The target is an Immunity protein 63 domain-containing protein from Gordonia, possibly just one domain of it: MTVVDGGLDESMKSRIVELGRRMGAIDEDLPELSHLRDDGVPSCWQKHGVWHLTVRERANIVSDRQTTSADEFLFFVAESIAERMSRRLHPPGTPDFRRVSWQAQFDILRTINPAWADTWLRQTRSQLVDAGVDDDVIALLPTG

The starting design is an 87-residue minibinder: MDDLSKEFLKSYKKIRRILKENPSSGGLSEVRSEIKGILEAFGQVEKYKDIYDKFKDPFLTSYSKDSLEKLINGIHKSWVNVVFGPL

Here is the predicted structure of the unmutated complex.
């Protein structure tokens, strides 16, 4: 398993904690800020000037979003927090889950940064189209 | 989107293209191999393990074109439910 070369600095940790507070997150909605977890909870870290948001299960790196931009990294973190918040507020099995959960994610992001919400919506729609998801499912996305 | 999902989508698009183009027996063999690889990869990640469990089949090597099409469509729908939530 990759050893983190440098931990997240205190300034970025403070920015993520404050971001979570502004979003209305509780501790369980936040990524891990201190070490790389192996239980599927996202972890924030950095190495050689590259910020990482990593999901790991045991020895497997499930995903690893990377950027050299602090602002873009905060966007990745905000998306992760919004997703975790929306699933907590609207757990799977909730009637109309996709519409309700996607609307919650959009609304949470829009409250913090309308440009982030618009970017999330555009990227999510593009991912669904690219993934071959049915149009009637894609139509469940927020209208903006 | 996680890395496994990106690899799945590459394989999914390849499989759909092969099946659409009236495949030879070699093309069908390639589809079966791609599906086997997809399922094995999903089986290694807890998030996707239920997809492996649902669709694994020792008789995959015998699947017809129509059966392969139904199979990949089912896998795709299950993957969508895992990544984007159930309907």
């Amino acid at each position: 398993m990759t050893v983190v070369d440098g931990g997240l600095d205190e300034s970025m940790k403070s920015r993520i904690v404050e971001l979570g507070r502004r979003m209305g997150a509780i501790d369980e909605d936040l990524p891990e800020l201190s070490h790389l977890r192996d239980d599927g909870v996202p972890s924030c870290w950095q190495k050689h000037g590259v910020w990482h948001l990593t999901v790991r299960e045991r020895a497997n790196i499930v995903s690893d979003r990377q950027t050299t931009s602090a602002d873009e990294f905060l966007f990745f973190v905000a998306e992760s927090i919004a997703e975790r918040m929306s699933r907590r507020l609207h757990p799977p099995g909730t009637p109309d889950f996709r519409r309700v959960s996607w609307q919650a994610q959009f609304d949470i992001l829009r409250t913090i940064n309308p440009a982030w919400a618009d970017t999330w919506l555009r990227q999510t729609r593009s991912q669904l189209v690219d993934a071959g998801v049915d149009d009637d499912v894609i139509a469940l996305l927020p209208t903006g | 989107m996680d890395d496994l999902s990106k690899e799945f989508l590459k394989s999914y698009k390849k499989i759909r293209r092969i099946l659409k183009e009236n495949p030879s027996s070699g093309g069908l063999s390639e589809v079966r191999s791609e599906i086997k690889g997809i399922l094995e990869a999903f089986g290694q990640v807890e998030k996707y393990k239920d997809i492996y469990d649902k669709f694994k089949d020792p008789f995959l090597t015998s699947y017809s074109k129509d059966s392969l099409e139904k199979l990949i469509n089912g896998i795709h729908k299950s993957w969508v439910n895992v990544v984007f939530g159930p309907l």

The site has two parts. The binder's N-terminus and residues 44 to 46 meet target strands carrying E57, N60, V62 and S63. Its first helix, fourth helix and tail meet a mostly helical patch that includes target F97, R98, L128, D130 and A131. All structures and effects on binding here are computed from a model's view of the interface, not measured. Each trial is compared with the working design, the best one so far.

Binder D2, in the N-terminal loop, rests against target V62 and S63. Is predicted binding enhanced by the D2N mutation?

Result: No, it is essentially unaltered. Asparagine keeps that packing and adds a hydrogen bond to the V62 backbone, while binder V45 and K47 pick up contacts with target N60 and E57. Extra contacts need not make a better design, and D2 stays.

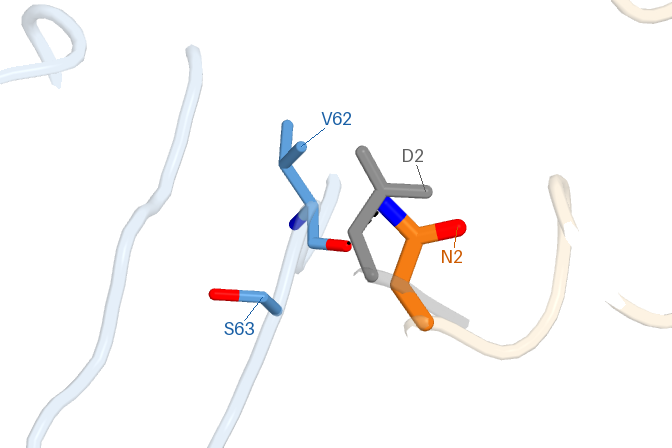
D2N beside target V62 and S63, with the old side chain in gray, the new one in orange and target residues in blue. Each close-up shows one of several predicted models, with close polar atoms joined by dashes; only those that persist from model to model count as bonds in the text.

Binder D3, at the start of the first helix, only grazes target V62. How does D3P change affinity?

Result: It probably leaves the modelled affinity unchanged. Proline settles against target S63. It often disrupts helices but tends to be tolerated in their first turn, which may apply here. D3 is retained.

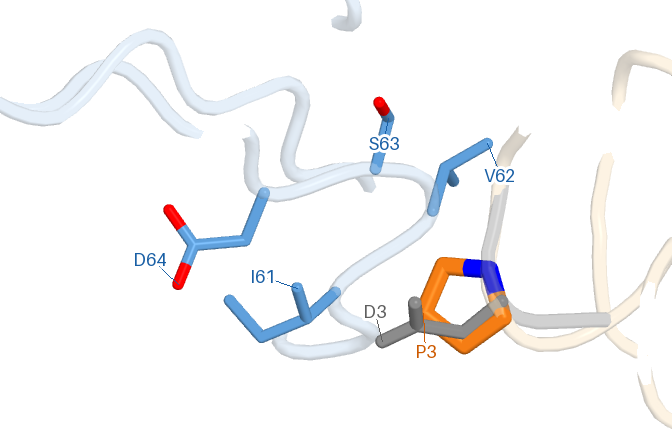
D3P alongside target I61, V62, S63 and D64.

Binder E46, in the third helix, hydrogen-bonds through its backbone to target E57. How would binding shift with E46S?

Result: It is predicted to strengthen. Serine keeps the backbone bond and adds one from its side chain to E57. Replacing a negative charge with a small hydrogen-bond donor plausibly suits this acidic neighbor. E46S joins the working design.

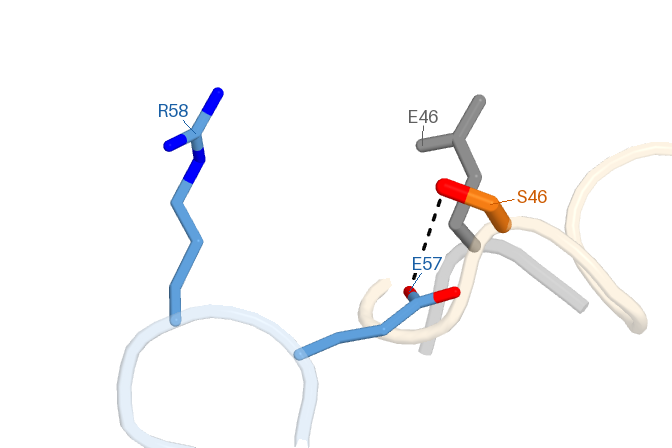
E46S next to target E57 and R58.

On the first helix, binder K13 forms a salt bridge with target D130. Does K13H enhance binding?

Result: No, computed binding is about the same. Histidine hydrogen-bonds to the D130 backbone, which may make up for the lost salt bridge. The working design keeps K13.

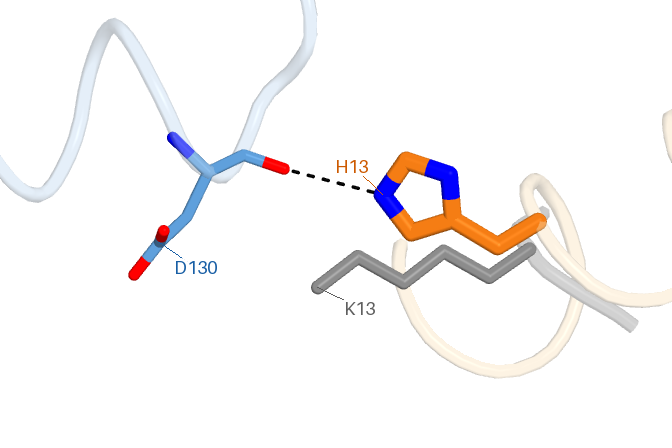
K13H with target D130.

Binder N81, on the fourth helix, hydrogen-bonds to target R98. What does N81E do to affinity?

Result: It is expected to lower it. Glutamate looks like a natural partner for arginine, yet it loses the hydrogen bond and hardly reaches R98. The longer side chain may have the wrong geometry for pairing, so N81 stays.

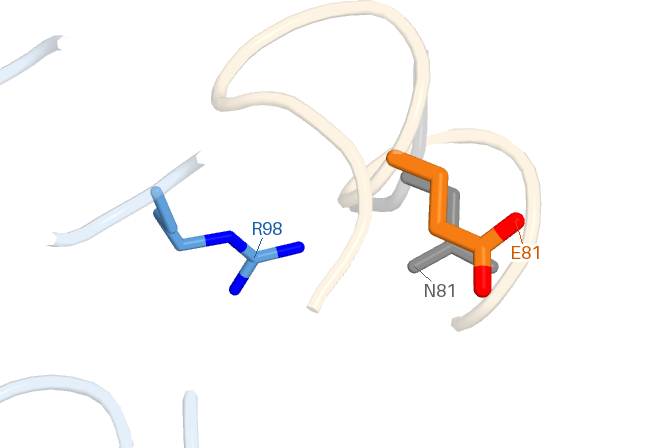
N81E with target R98.

Binder D2 lies against target V62 and S63, while binder S46 holds target E57 through both backbone and side chain. How would binding shift if the binder took on D2N+S46K?

Result: It would likely weaken a great deal, according to the model. N2 preserves the packing, but K46 keeps only the backbone bond and forms no salt bridge with E57. Since D2N alone made little difference earlier, S46K is the likelier cause. Neither is kept.

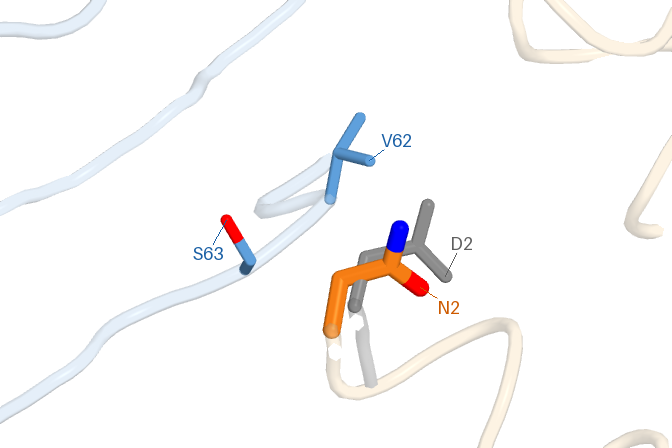
The D2N mutation of D2N+S46K, near target V62 and S63.

Binder F84, at the end of the fourth helix, nestles against target W102 and L128. Is binding enhanced by the F84W variant?

Result: Yes, predicted binding is greatly enhanced. Tryptophan keeps both partners and extends to target Q127 and A131. Its larger ring system probably fills this largely hydrophobic space between target helices more completely. F84W is carried forward.

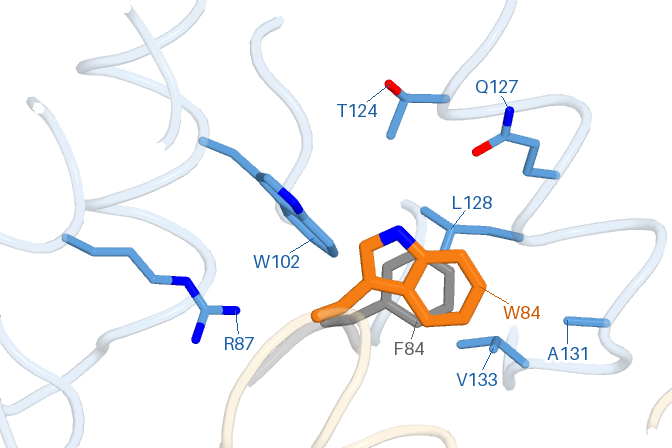
F84W among target R87, W102, T124, Q127, L128, A131 and V133.

Next door, binder V83 makes only glancing contact with target R87. How does V83A change affinity?

Result: It lowers the predicted affinity. Alanine brushes R87 much as valine does, so the contacts do not explain the loss. V83 remains.

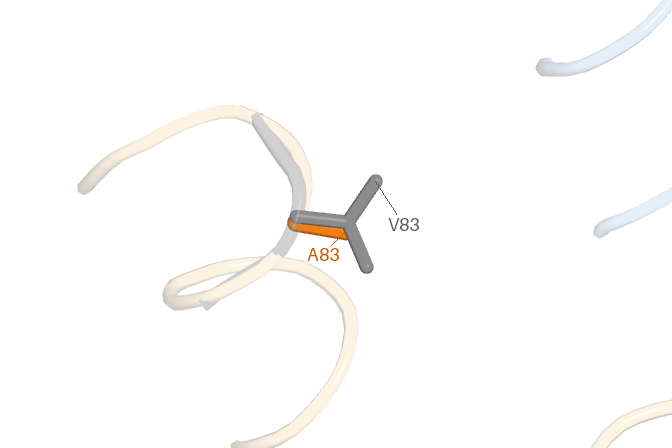
V83A, with no target residue close enough to be drawn.

Binder S46 uses its hydroxyl as well as its backbone to engage target E57. How would binding respond to S46Y?

Result: It is predicted to weaken. Only the backbone bond survives. Tyrosine also has a hydroxyl, but at the far end of a rigid ring, presumably too distant to take over serine's role. S46 stays.

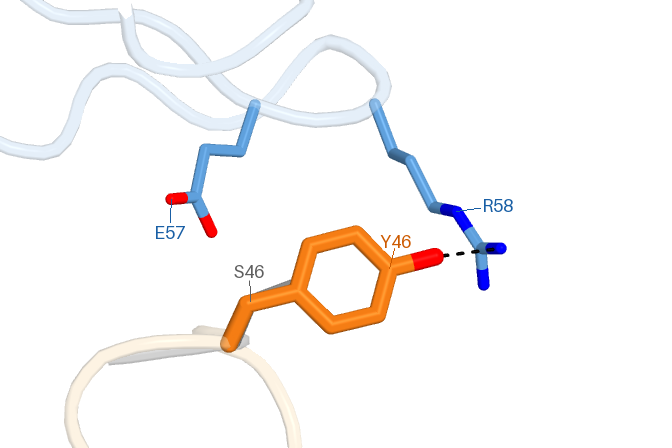
S46Y next to target E57 and R58.

Binder G85, in the loop just past the fourth helix, makes a backbone hydrogen bond to target R98. Does G85Q enhance binding?

Result: No, modelled binding is sharply diminished. Glutamine keeps the bond and leans on target F97, and binder W84 gains a backbone bond to R98, so the contacts alone do not account for the drop. The tail may need a backbone shape that glycine adopts easily and other residues do not. G85 is retained.

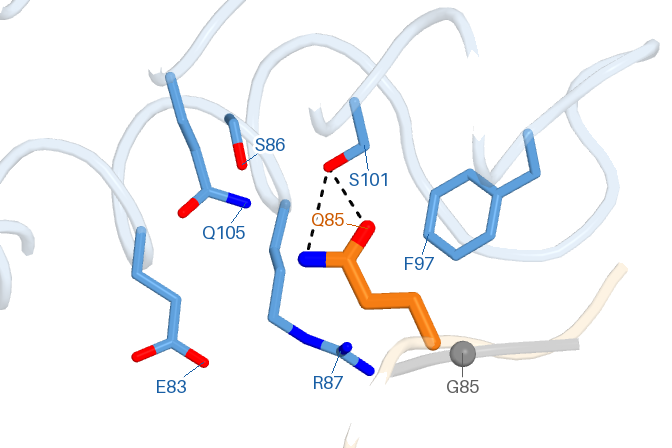
G85Q among target E83, S86, R87, F97, S101 and Q105.

Binder S46 still has its side-chain and backbone bonds to target E57. How does S46E, a return to the starting residue, change affinity?

Result: It probably lowers it, by the model's estimate. The side-chain bond disappears and an acid again sits near E57. Serine's advantage thus holds with W84 in place, and it is kept.

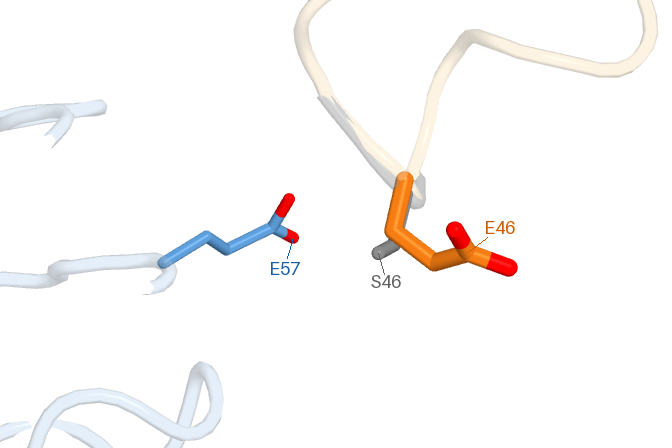
S46E with target E57.

Binder D2 contacts target V62 and S63, whereas binder K47, in the third helix, has no consistent partner on the target. How would binding shift with D2W+K47Y?

Result: It is expected to weaken. W2 leaves its position's usual partners and just skims target I61. Binder Y47 and V45 gain packing against target V62 and N60 respectively, but binder M1 loses target Q127. The bulky tryptophan may displace the N-terminus, though the two mutations cannot be judged separately. Both are dropped.

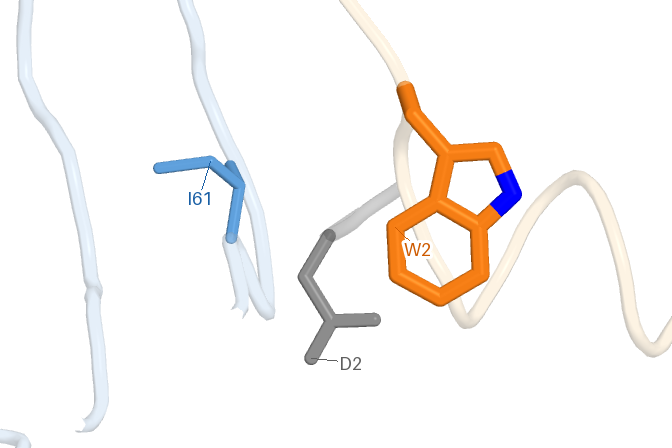
D2W near target I61, with the old binder laid onto the new pose.

Back in the tail, binder G85 is tied to target R98 by its backbone. Is binding enhanced by G85I?

Result: No, it is predicted to be greatly diminished. Isoleucine presses against target F97 and R98, but the backbone bond is gone. Binder L87 also loses target R98 and V137, and binder M1 loses target Q127. A branched side chain restricts the backbone, which fits the idea that this spot needs glycine's freedom. G85 stays.

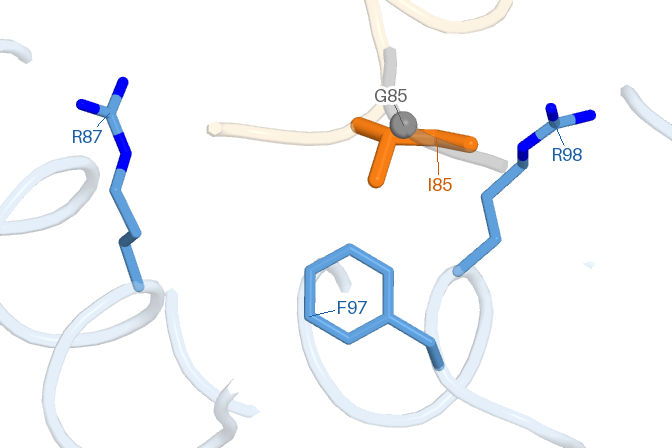
G85I beside target R87, F97 and R98.

Binder D2 sits on target V62 and S63, and binder V45, in the loop before the third helix, lightly touches target E57 and V62. How does D2I+V45H change affinity?

Result: The computed affinity falls. I2 keeps the same partners and H45 meets target N60, but binder Q44 loses its backbone bond to N60 and binder M1 parts from target Q127. Those losses may outweigh the new packing. Either mutation could be responsible, and neither is adopted.

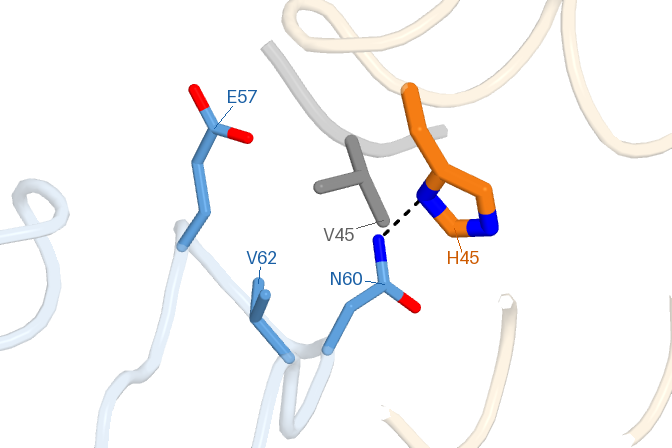
The V45H mutation of D2I+V45H, near target E57, N60 and V62.

In the working design, binder D3 now shares a backbone-to-backbone hydrogen bond with target V62. How would binding shift if the binder took on D3S?

Result: Predicted binding would probably not shift, even though serine is left in only faint contact with V62. Together with D3P, this suggests that position 3 is fairly tolerant. The working design is unchanged.

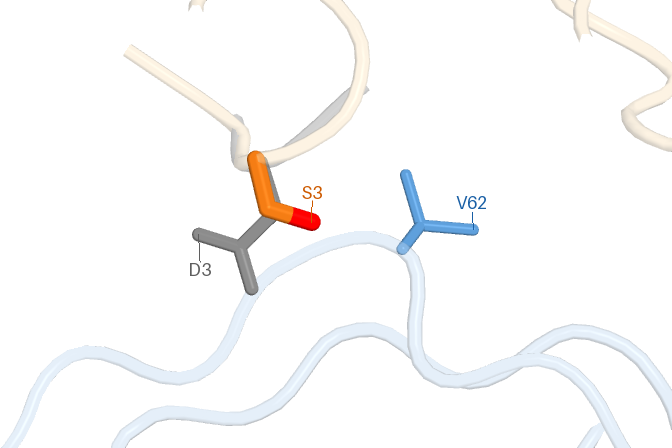
D3S with target V62.

The binder's first residue, M1, lies against target Q127. Does M1S enhance binding?

Result: No, modelled binding is diminished. Serine gives up Q127 and merely grazes target S63. Methionine's long, flexible side chain seems to provide a reach to the target helix that serine lacks, so M1 stays.

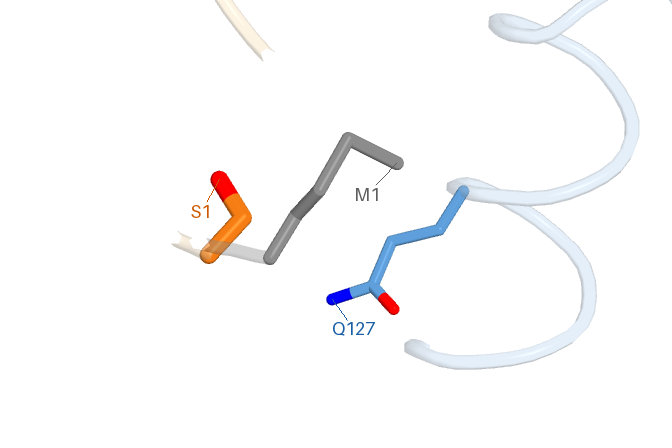
M1S with target Q127.

Binder F8, in the first helix, makes no lasting contact with the target, while the binder's C-terminal L87 rests on target R98 and V137. What does F8Y+L87A do to affinity?

Result: It is predicted to raise it. Y8 still has no regular target partner, and A87 scarcely touches R98. The new contacts appear elsewhere: binder D3 meets target S63 and hydrogen-bonds to the backbone of target D64, and binder L4 pairs backbones with target V62. The binder may sit better against the strands, but neither mutation can be credited alone. Both enter the working design.

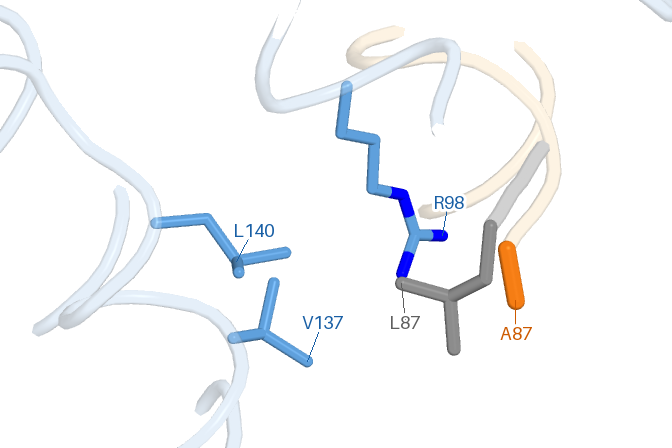
The L87A mutation of F8Y+L87A, near target R98, V137 and L140.

Binder K13 continues to form its salt bridge with target D130. How would binding shift with K13G?

Result: It would likely weaken, the model indicates. Glycine has no stable contact with the target. Unlike histidine earlier, it offers nothing in place of the salt bridge, and it may also loosen the helix. K13 is kept.

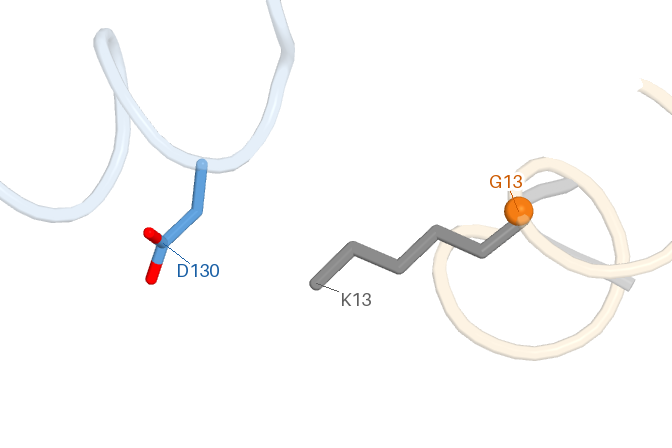
K13G with target D130.

Binder V83 now makes a backbone hydrogen bond to target R87, as binder G85 does to target R98. Is binding enhanced by V83W+G85Y?

Result: No, predicted binding is severely diminished. Both backbone bonds vanish. W83 lies against target Q127 and L128, and Y85 against target R87, P92 and F97. Binder M1 and P86 gain contacts, but binder W84 trades target Q127 and A131 for R98. The added rings may push W84 out of its seat, although losing G85 could be enough by itself. The pair is rejected.

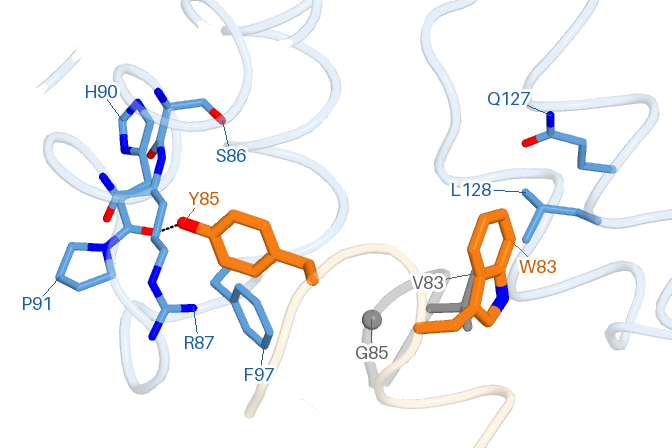
V83W+G85Y among target residues including R87, F97, Q127 and L128, with the old binder laid onto the new pose.

The best design overall carries F8Y+E46S+F84W+L87A. Its interface is confidently modelled, and it is predicted to bind far better than the start.

Its sequence is: MDDLSKEYLKSYKKIRRILKENPSSGGLSEVRSEIKGILEAFGQVSKYKDIYDKFKDPFLTSYSKDSLEKLINGIHKSWVNVVWGPA

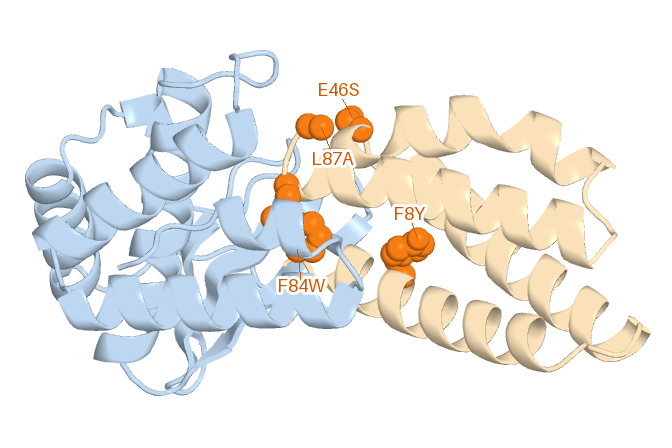
The whole final complex, with the target in pale blue, the binder in pale orange and side chains that differ from the start as orange spheres.

On the target's helical patch, the predictions favor a large aromatic side chain at binder position 84, where tryptophan ends up against target W102, Q127, L128, A131 and V133. Around it they favor keeping asparagine at 81 to hydrogen-bond with target R98, valine at 83, and especially glycine at 85. Binder position 13 does best with a side chain that can engage target D130, either lysine or histidine, and position 1 with methionine's reach to target Q127.

On the strand side, they favor a small hydrogen-bond donor, serine, at binder position 46 facing target E57. Binder position 3 tolerates proline or serine, and position 2 asparagine. Tyrosine at binder 8 and alanine at binder 87 are supported only as a pair.

The predictions argue against long or bulky residues at binder position 46, glutamate at 81, and trimming the side chains at 1, 13 or 83 to very small ones. Above all, they argue against replacing G85: every variant that does so fares far worse, even when it adds contacts.